# Varying a minibinder against RimP

The target is ribosome maturation factor RimP: MIEREKIAGLVERAIESTDAYVVDVTVSEDNDIVVELDSATGVDLDFCSEVNRLLNEALDRDVEDYSLEVGTASLSAPFKVRRQYEKHIGDDVDVLTCDGRKLKGRLTSVSEDGSEFTIEVTRKVKLAGEKRPRQVAEPLTLAVADCRQVAYHFDF

The starting binder is: MLPMDEPSPSVVNKYTGKFLIVRVELLGFERSKSIPLDGPPTDEQYAEVEAAIREFAAELRREIAQ

In silico complex, binder last:
């Protein structure tokens, strides 16, 4: 059985000189290795094949059988690490809370330890005497632990 | 921050021991290719994957723009 920490160490070494970061590394009991990457500037499309090649060179199927998947985090995938929250400050996000609330707001901050984040929820308020409603942004701070999913909001 | 004007495709490159598989996805559309292997993937086979990535990304961007 290949140790997850061995794979994580190899991946961290491979991306050390780049702005990429690891979103997830998993190794199953059957040695199915999955590496998910992301970066602030976007992961180069070719980079996944380069990392795949480097990992295959460091591993030996004659010693242990394995499969290896290297990919980029899909824009539609839920956030898993603080750096994904940090990357999307300024973007609209969709939030599904553990109690089933669905929220949309502009992500404005994530706490230093990654345990909480703040979104601005916009609503329209019509003041007395005005012809048109105004938009009012209200901050809402949420615990990551209270959310099932936080993800980039697509306008579909 | 990510560019707001064009979302980047996501890419997966998978090695199963018998295949080198590439999949490119953008906004729910995808293209994929499988390269059968007789041993460890060669530099030429990885170059084939990289070419497929560029071709698939261009195809998907064109399809979505229409």
């Amino acid at each position: 059985m290949i140790e997850r920490e061995k794979i994580a160490g190899l991946v961290e070494r491979a991306i050390e000189s780049t702005d990429a970061y690891v979103v997830d590394v998993t190794v199953s009991e059957d040695n199915d290795i999955v590496v998910e990457l992301d970066s602030a500037t976007g992961v180069d499309l070719d980079f996944c094949s380069e990392v795949n090649r480097l990992l295959n060179e460091a591993l030996d199927r004659d010693v242990e059988d394995y499969s290896l998947e290297v990919g980029t985090a899909s824009l539609s995938a839920p956030f898993k690490v603080r750096r994904q929250y940090e990357k999307h400050i300024g973007d609209d996000v969709d939030v599904l809370t553990c109690d089933g609330r669905k929220l949309k707001g502009r992500l404005t901050s994530v706490s230093e330890d990654g345990s909480e984040f703040t979104i601005e929820v916009t609503r329209k308020v019509k003041l007395a005497g005005e012809k048109r409603p105004r938009q009012v942004a209200e901050p809402l701070t949420l615990a990551v632990a209270d959310c099932r999913q936080v993800a980039y909001h697509f306008d579909f | 921050m990510l560019p707001m004007d064009e979302p980047s495709p996501s890419v997966v490159n998978k090695y199963t021991g018998k295949f080198l598989i590439v999949r490119v996805e953008l906004l729910g559309f995808e293209r994929s290719k499988s390269i059968p292997l007789d041993g460890p993937p060669t530099d030429e086979q990885y170059a084939e994957v990289e070419a497929a990535i560029r071709e698939f990304a261009a195809e998907l961007r064109r399809e979505i723009a229409q």

All structures and binding effects described here are computed predictions, not experimental measurements.

## Variant 1

Changing V to F at binder position 12 makes predicted binding much weaker. The valine sits in the binder's first strand, against target E69. With phenylalanine, the binder cannot be placed reliably, so contacts offer no explanation. The starting design remains the current lead.

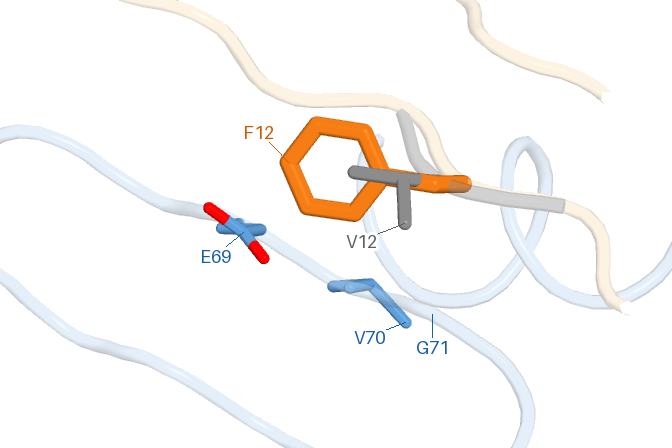
V to F at position 12 near target E69, V70 and G71, with the old side chain gray, the new one orange and target residues blue. Here and below, any dashes link polar atoms that lie close in one sampled model; a bond that most other predictions lack is treated as absent in the text.

## Variant 2

This variant combines Y to R at position 15, P to V at 41 and I to A at 53, and is predicted to bind more weakly. On the strand, R15 forms a salt bridge with target D65 but gives up tyrosine's contacts with target N56 and Y66 and its backbone hydrogen bond to L68. Loop residue V41 reaches target L45 as helix position 53 lets go, and binder Y46 loses target N52. No single mutation can be blamed, and none is kept.

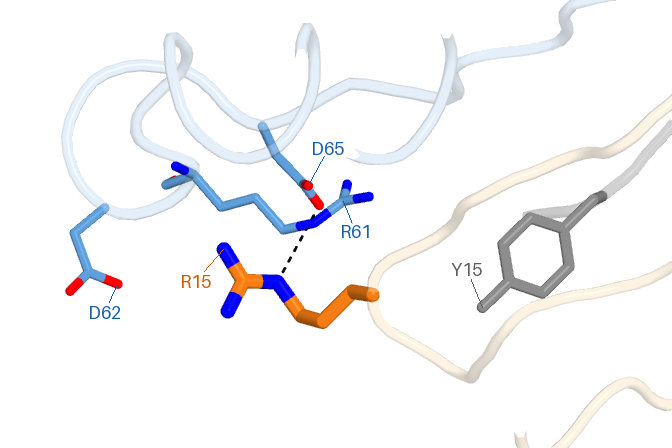
Y to R at position 15, with target R61, D62 and D65.

## Variant 3

With L to A at position 2 and Y to L at 46, the modelled interface deteriorates sharply. Loop residue L2 has no lasting target contact, whereas helix residue Y46 hydrogen-bonds to target N52 and N56 and rests against R53. Losing the tyrosine is the likelier cause, though the variant has no dependable pose to inspect.

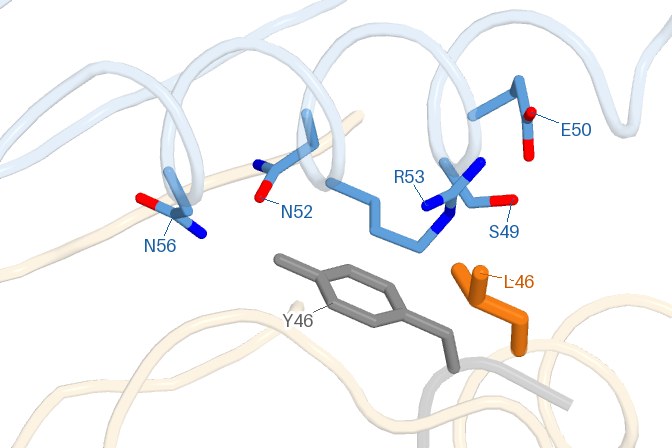
Y to L at position 46, near target N52, R53 and N56.

## Variant 4

Y to F at position 46, alone, gives much weaker predicted binding. Removing the hydroxyl removes the hydrogen bonds to target N52 and N56. The binder shifts, its ring now meets target N56 and R61, and binder E50 loses its hydrogen bond to target S49. The hydroxyl apparently helps hold the helix in place.

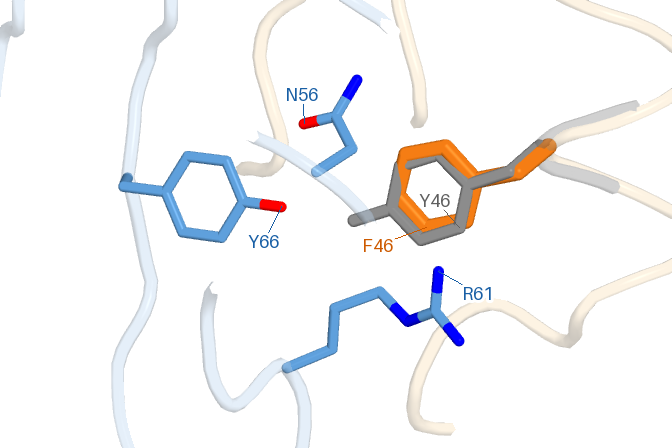
Y to F at position 46, with target N56, R61 and Y66.

## Variant 5

After G to A at position 17, predicted binding is weaker. The loop alanine makes fuller contact with target R61, and the backbone of binder T16 bonds to that arginine, but binder Y46 no longer lies snugly against target N52. These contacts do not clearly explain the loss. The starting design still leads.

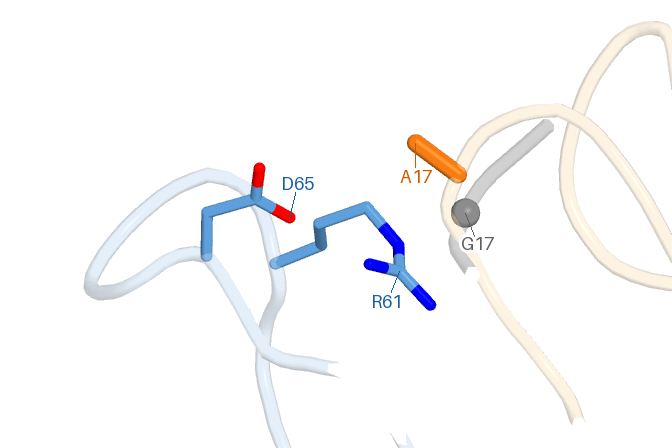
G to A at position 17, beside target R61 and D65.

## Variant 6

The mutations are M to Q at position 1, I to A at 53 and R to H at 54, and predicted binding is stronger. On the helix, H54 replaces a salt bridge to target D46 with a hydrogen bond and leans on target L45, perhaps covering for the smaller A53. Q1 has no lasting contact, while binder V12 and N13 gain contacts with target G71 and C48, respectively. Credit belongs to the set, which becomes the current lead.

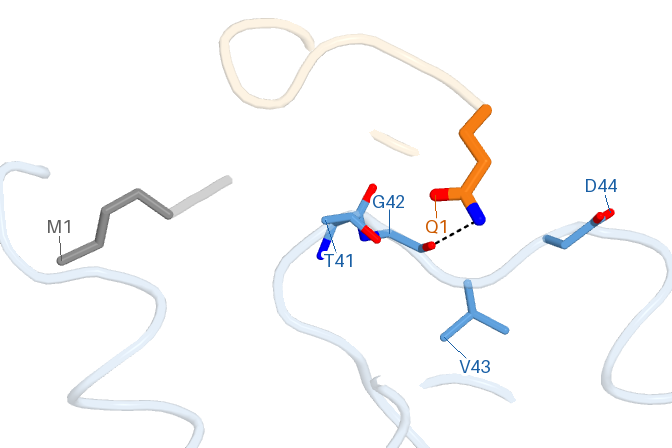
M to Q at position 1, with target T41, G42, V43 and D44.

## Variant 7

Q to H at position 1 and L to S at 2 leave predicted binding about the same. Neither terminal residue holds on to the target before or after, so there is little to gain or lose. The current lead stays.

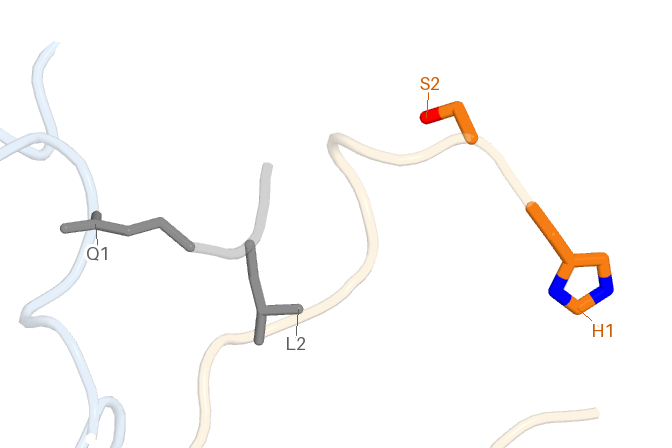
Q to H at position 1 and L to S at 2, with no target residue close enough to draw.

## Variant 8

Pairing K to M at position 14 with Y to F at 15 yields a binder predicted to bind more weakly. Both strand residues keep their partners, leaving the cause unclear. Removing a positive charge beside target E69 may matter, as may removing a hydroxyl near target R61.

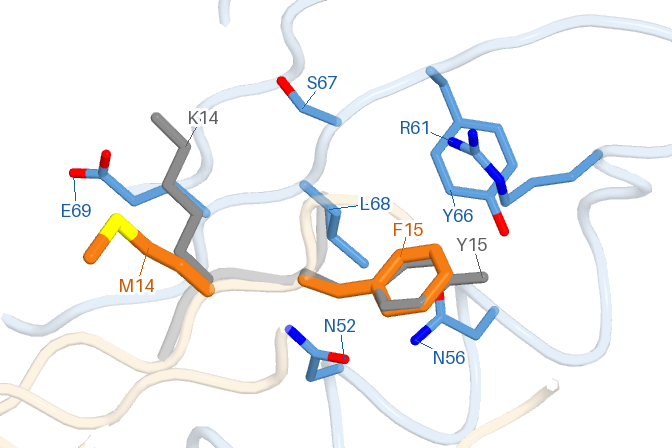
Y to F at position 15 and K to M at 14, near target N56, R61, Y66 and E69.

## Variant 9

With Y to Q at position 15, the modelled interface holds steady. Glutamine loses contact with target Y66 but hydrogen-bonds to target N56 and R61 and preserves the backbone bond to L68. Binder D43 also gains a salt bridge with target R53. Polar contacts seem to compensate for the ring, but the mutation is not kept.

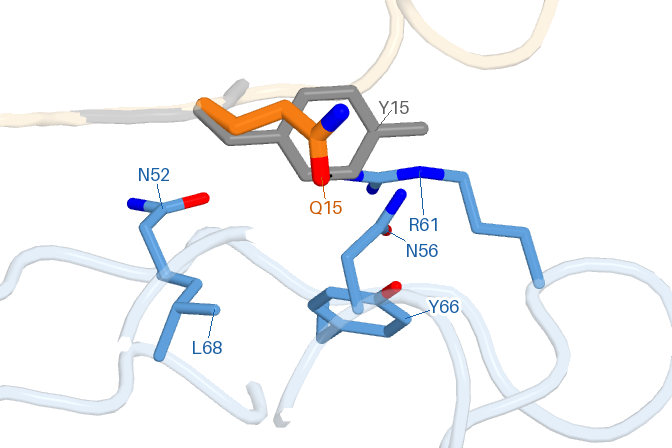
Y to Q at position 15, among target N56, R61, Y66 and L68.

## Variant 10

Here P to Y at position 9, N to T at 13 and Y to Q at 15 make little difference to predicted binding. Loop residue Y9 settles against target L45, T13 adds hydrogen bonds to target S49, and Q15 bonds to target R61. Losses, including binder E25's hydrogen bond to target S74, may offset those gains. The current lead is unchanged.

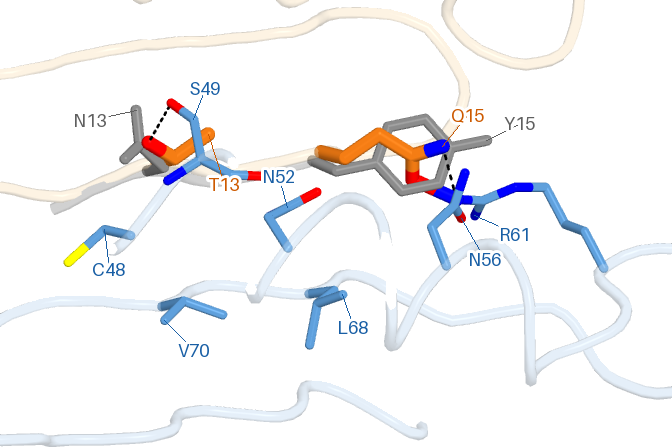
N to T at position 13 and Y to Q at 15, with target S49, N52, R61 and L68.

## Variant 11

A to W at position 57 leaves predicted binding essentially level. The large helix side chain covers target L45, which alanine only grazes, and binder K14 gains a salt bridge with target E69. Extra contact brings no clear benefit here, so alanine stays.

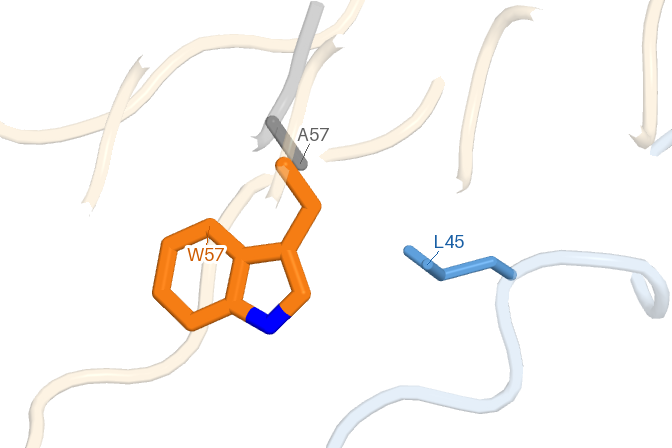
A to W at position 57, next to target L45.

## Variant 12

With N to V at position 13, the binder is predicted to bind more tightly. Valine keeps the backbone hydrogen bonds to target N52 and V70, and fits against N52 as well as C48 and S49. It favors strands and is easier to bury than asparagine, which plausibly explains the gain. Binder Y15 also picks up a hydrogen bond to target R61. This becomes the current lead.

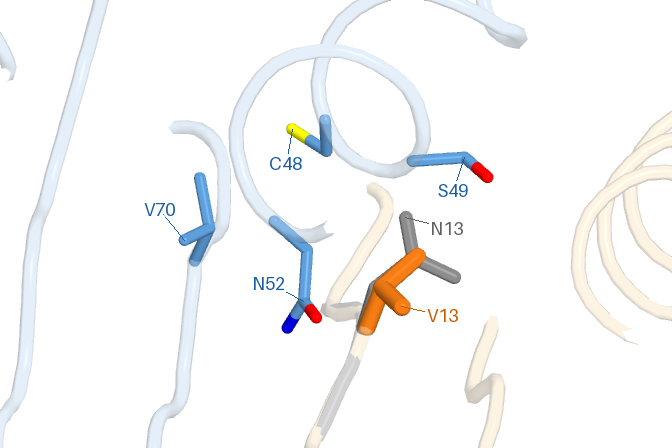
N to V at position 13, among target C48, S49, N52 and V70.

## Variant 13

Combining V to Y at position 12, V to Y at 13 and A to W at 57 has little net effect on predicted binding. Y13 reaches target L45 and bonds to its backbone, while W57 maintains contact with that leucine. Y12 keeps target E69 but loses G71. The site accommodates these larger rings together, but none is carried forward.

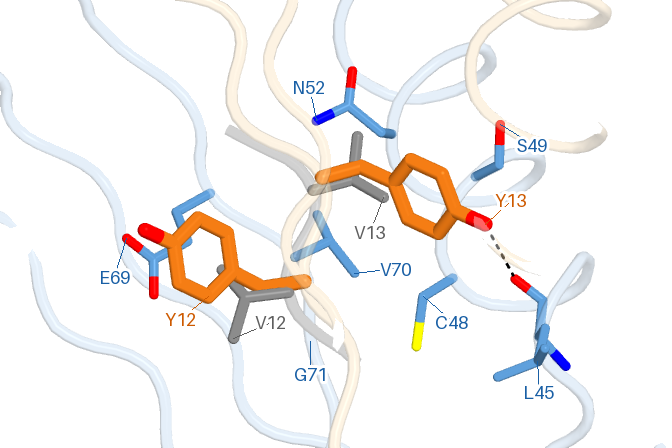
V to Y at positions 13 and 12, with target L45, C48, E69 and G71.

## Variant 14

On changing P to V at position 7 and S to P at 8, the modelled interface improves. Where P7 only brushes target L75, V7 nestles against target F154 and F156, a good hydrophobic match. P8 makes light contact with target L75 and may stiffen the loop. Binder Q1 also engages target D92 and Y152. Both mutations enter the current lead, their separate contributions unknown.

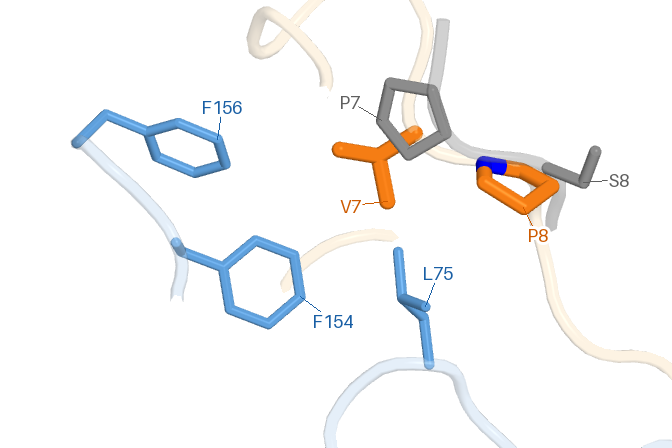
P to V at position 7 and S to P at 8, near target L75, F154 and F156.

## Variant 15

V to D at position 13 with L to Y at 27 makes predicted binding far weaker. D13 hydrogen-bonds to target S49, while binder E50 loses its own bond to that serine. Loop residue Y27 touches target F154 in addition to F156. Burying a charge against target C48 is a likely cost, although neither mutation is tested alone.

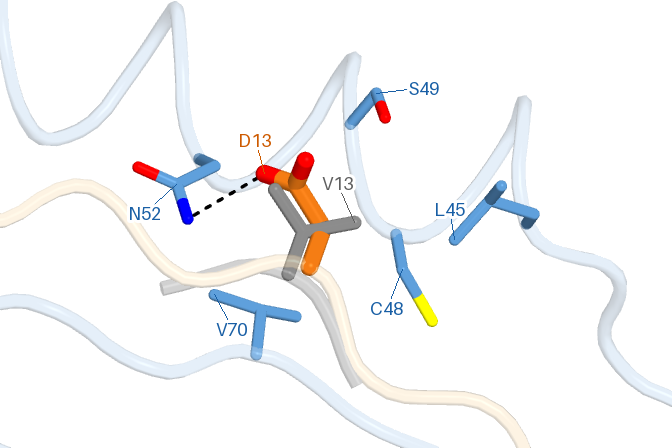
V to D at position 13, with target C48, S49, N52 and V70.

## Variant 16

After Y to F at position 15 and H to R at 54, predicted binding is comparable to the current lead's. F15 retains tyrosine's contacts, and R54 restores the salt bridge to target D46 while leaving L45. This hints that the loss in variant 8 owes more to removing binder K14, though the backgrounds differ. Neither mutation is kept.

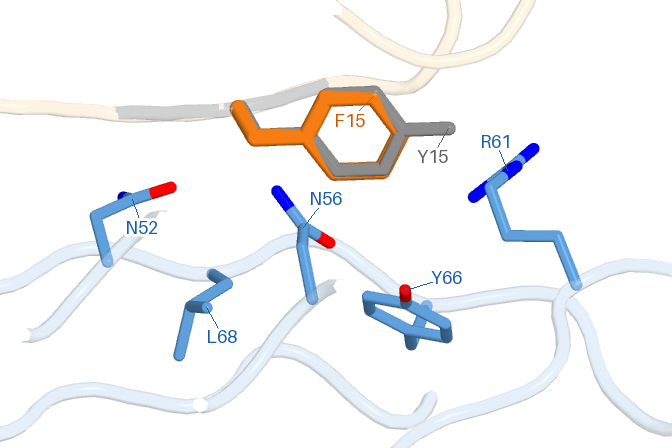
Y to F at position 15, beside target N56, R61, Y66 and L68.

## Variant 17

S to L at position 10 and V to F at 13 leave the modelled interface about as favorable as before. L10 meets target S74 just as serine does. F13 preserves the backbone bonds and the contacts with target C48 and S49, but no longer rests on N52. The current lead stands.

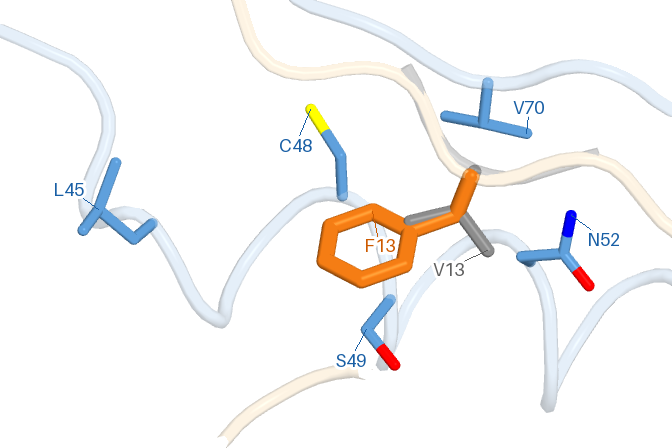
V to F at position 13, near target C48, S49, N52 and V70.

## What RimP wants from a binder

The best design is variant 14, predicted to bind far more tightly than the start. It carries the new residues Q1, V7, P8, V13, A53 and H54: QLPMDEVPPSVVVKYTGKFLIVRVELLGFERSKSIPLDGPPTDEQYAEVEAAAHEFAAELRREIAQ

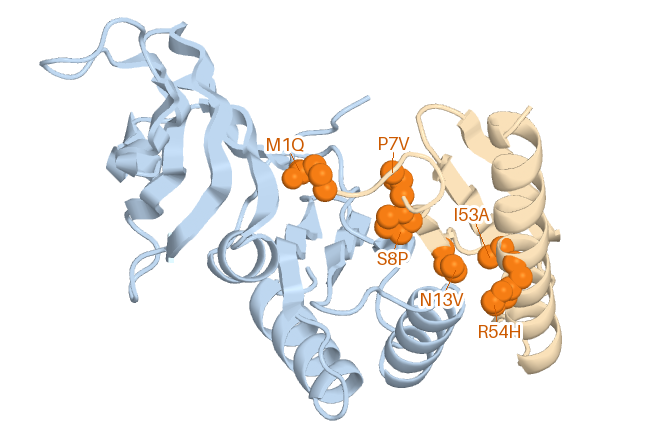
The final complex, with the target pale blue, the binder pale orange and side chains that differ from the start as orange spheres.

The predictions favor a binder strand whose positions 11, 13 and 15 pair with the backbone of target T72, V70 and L68. Binder position 13 suits an uncharged side chain: valine beats asparagine, and aromatic rings are tolerated in combination. Position 15 accepts tyrosine or glutamine, both of which preserve the pairing.

On the binder's helix, the predictions strongly favor tyrosine at 46, with its hydroxyl reaching target N52 and N56. At binder position 54, histidine or arginine can engage target D46. The loop pair V7 and P8 is also favored, bringing hydrophobic contact to target F154 and F156.

The clearest things to avoid in the binder are losing the Y46 hydroxyl, phenylalanine at 12 and alanine at 17. Combined mutations also cast doubt on aspartate at 13, methionine at 14 and arginine at 15. Simply adding bulk against target L45 brings no clear predicted gain.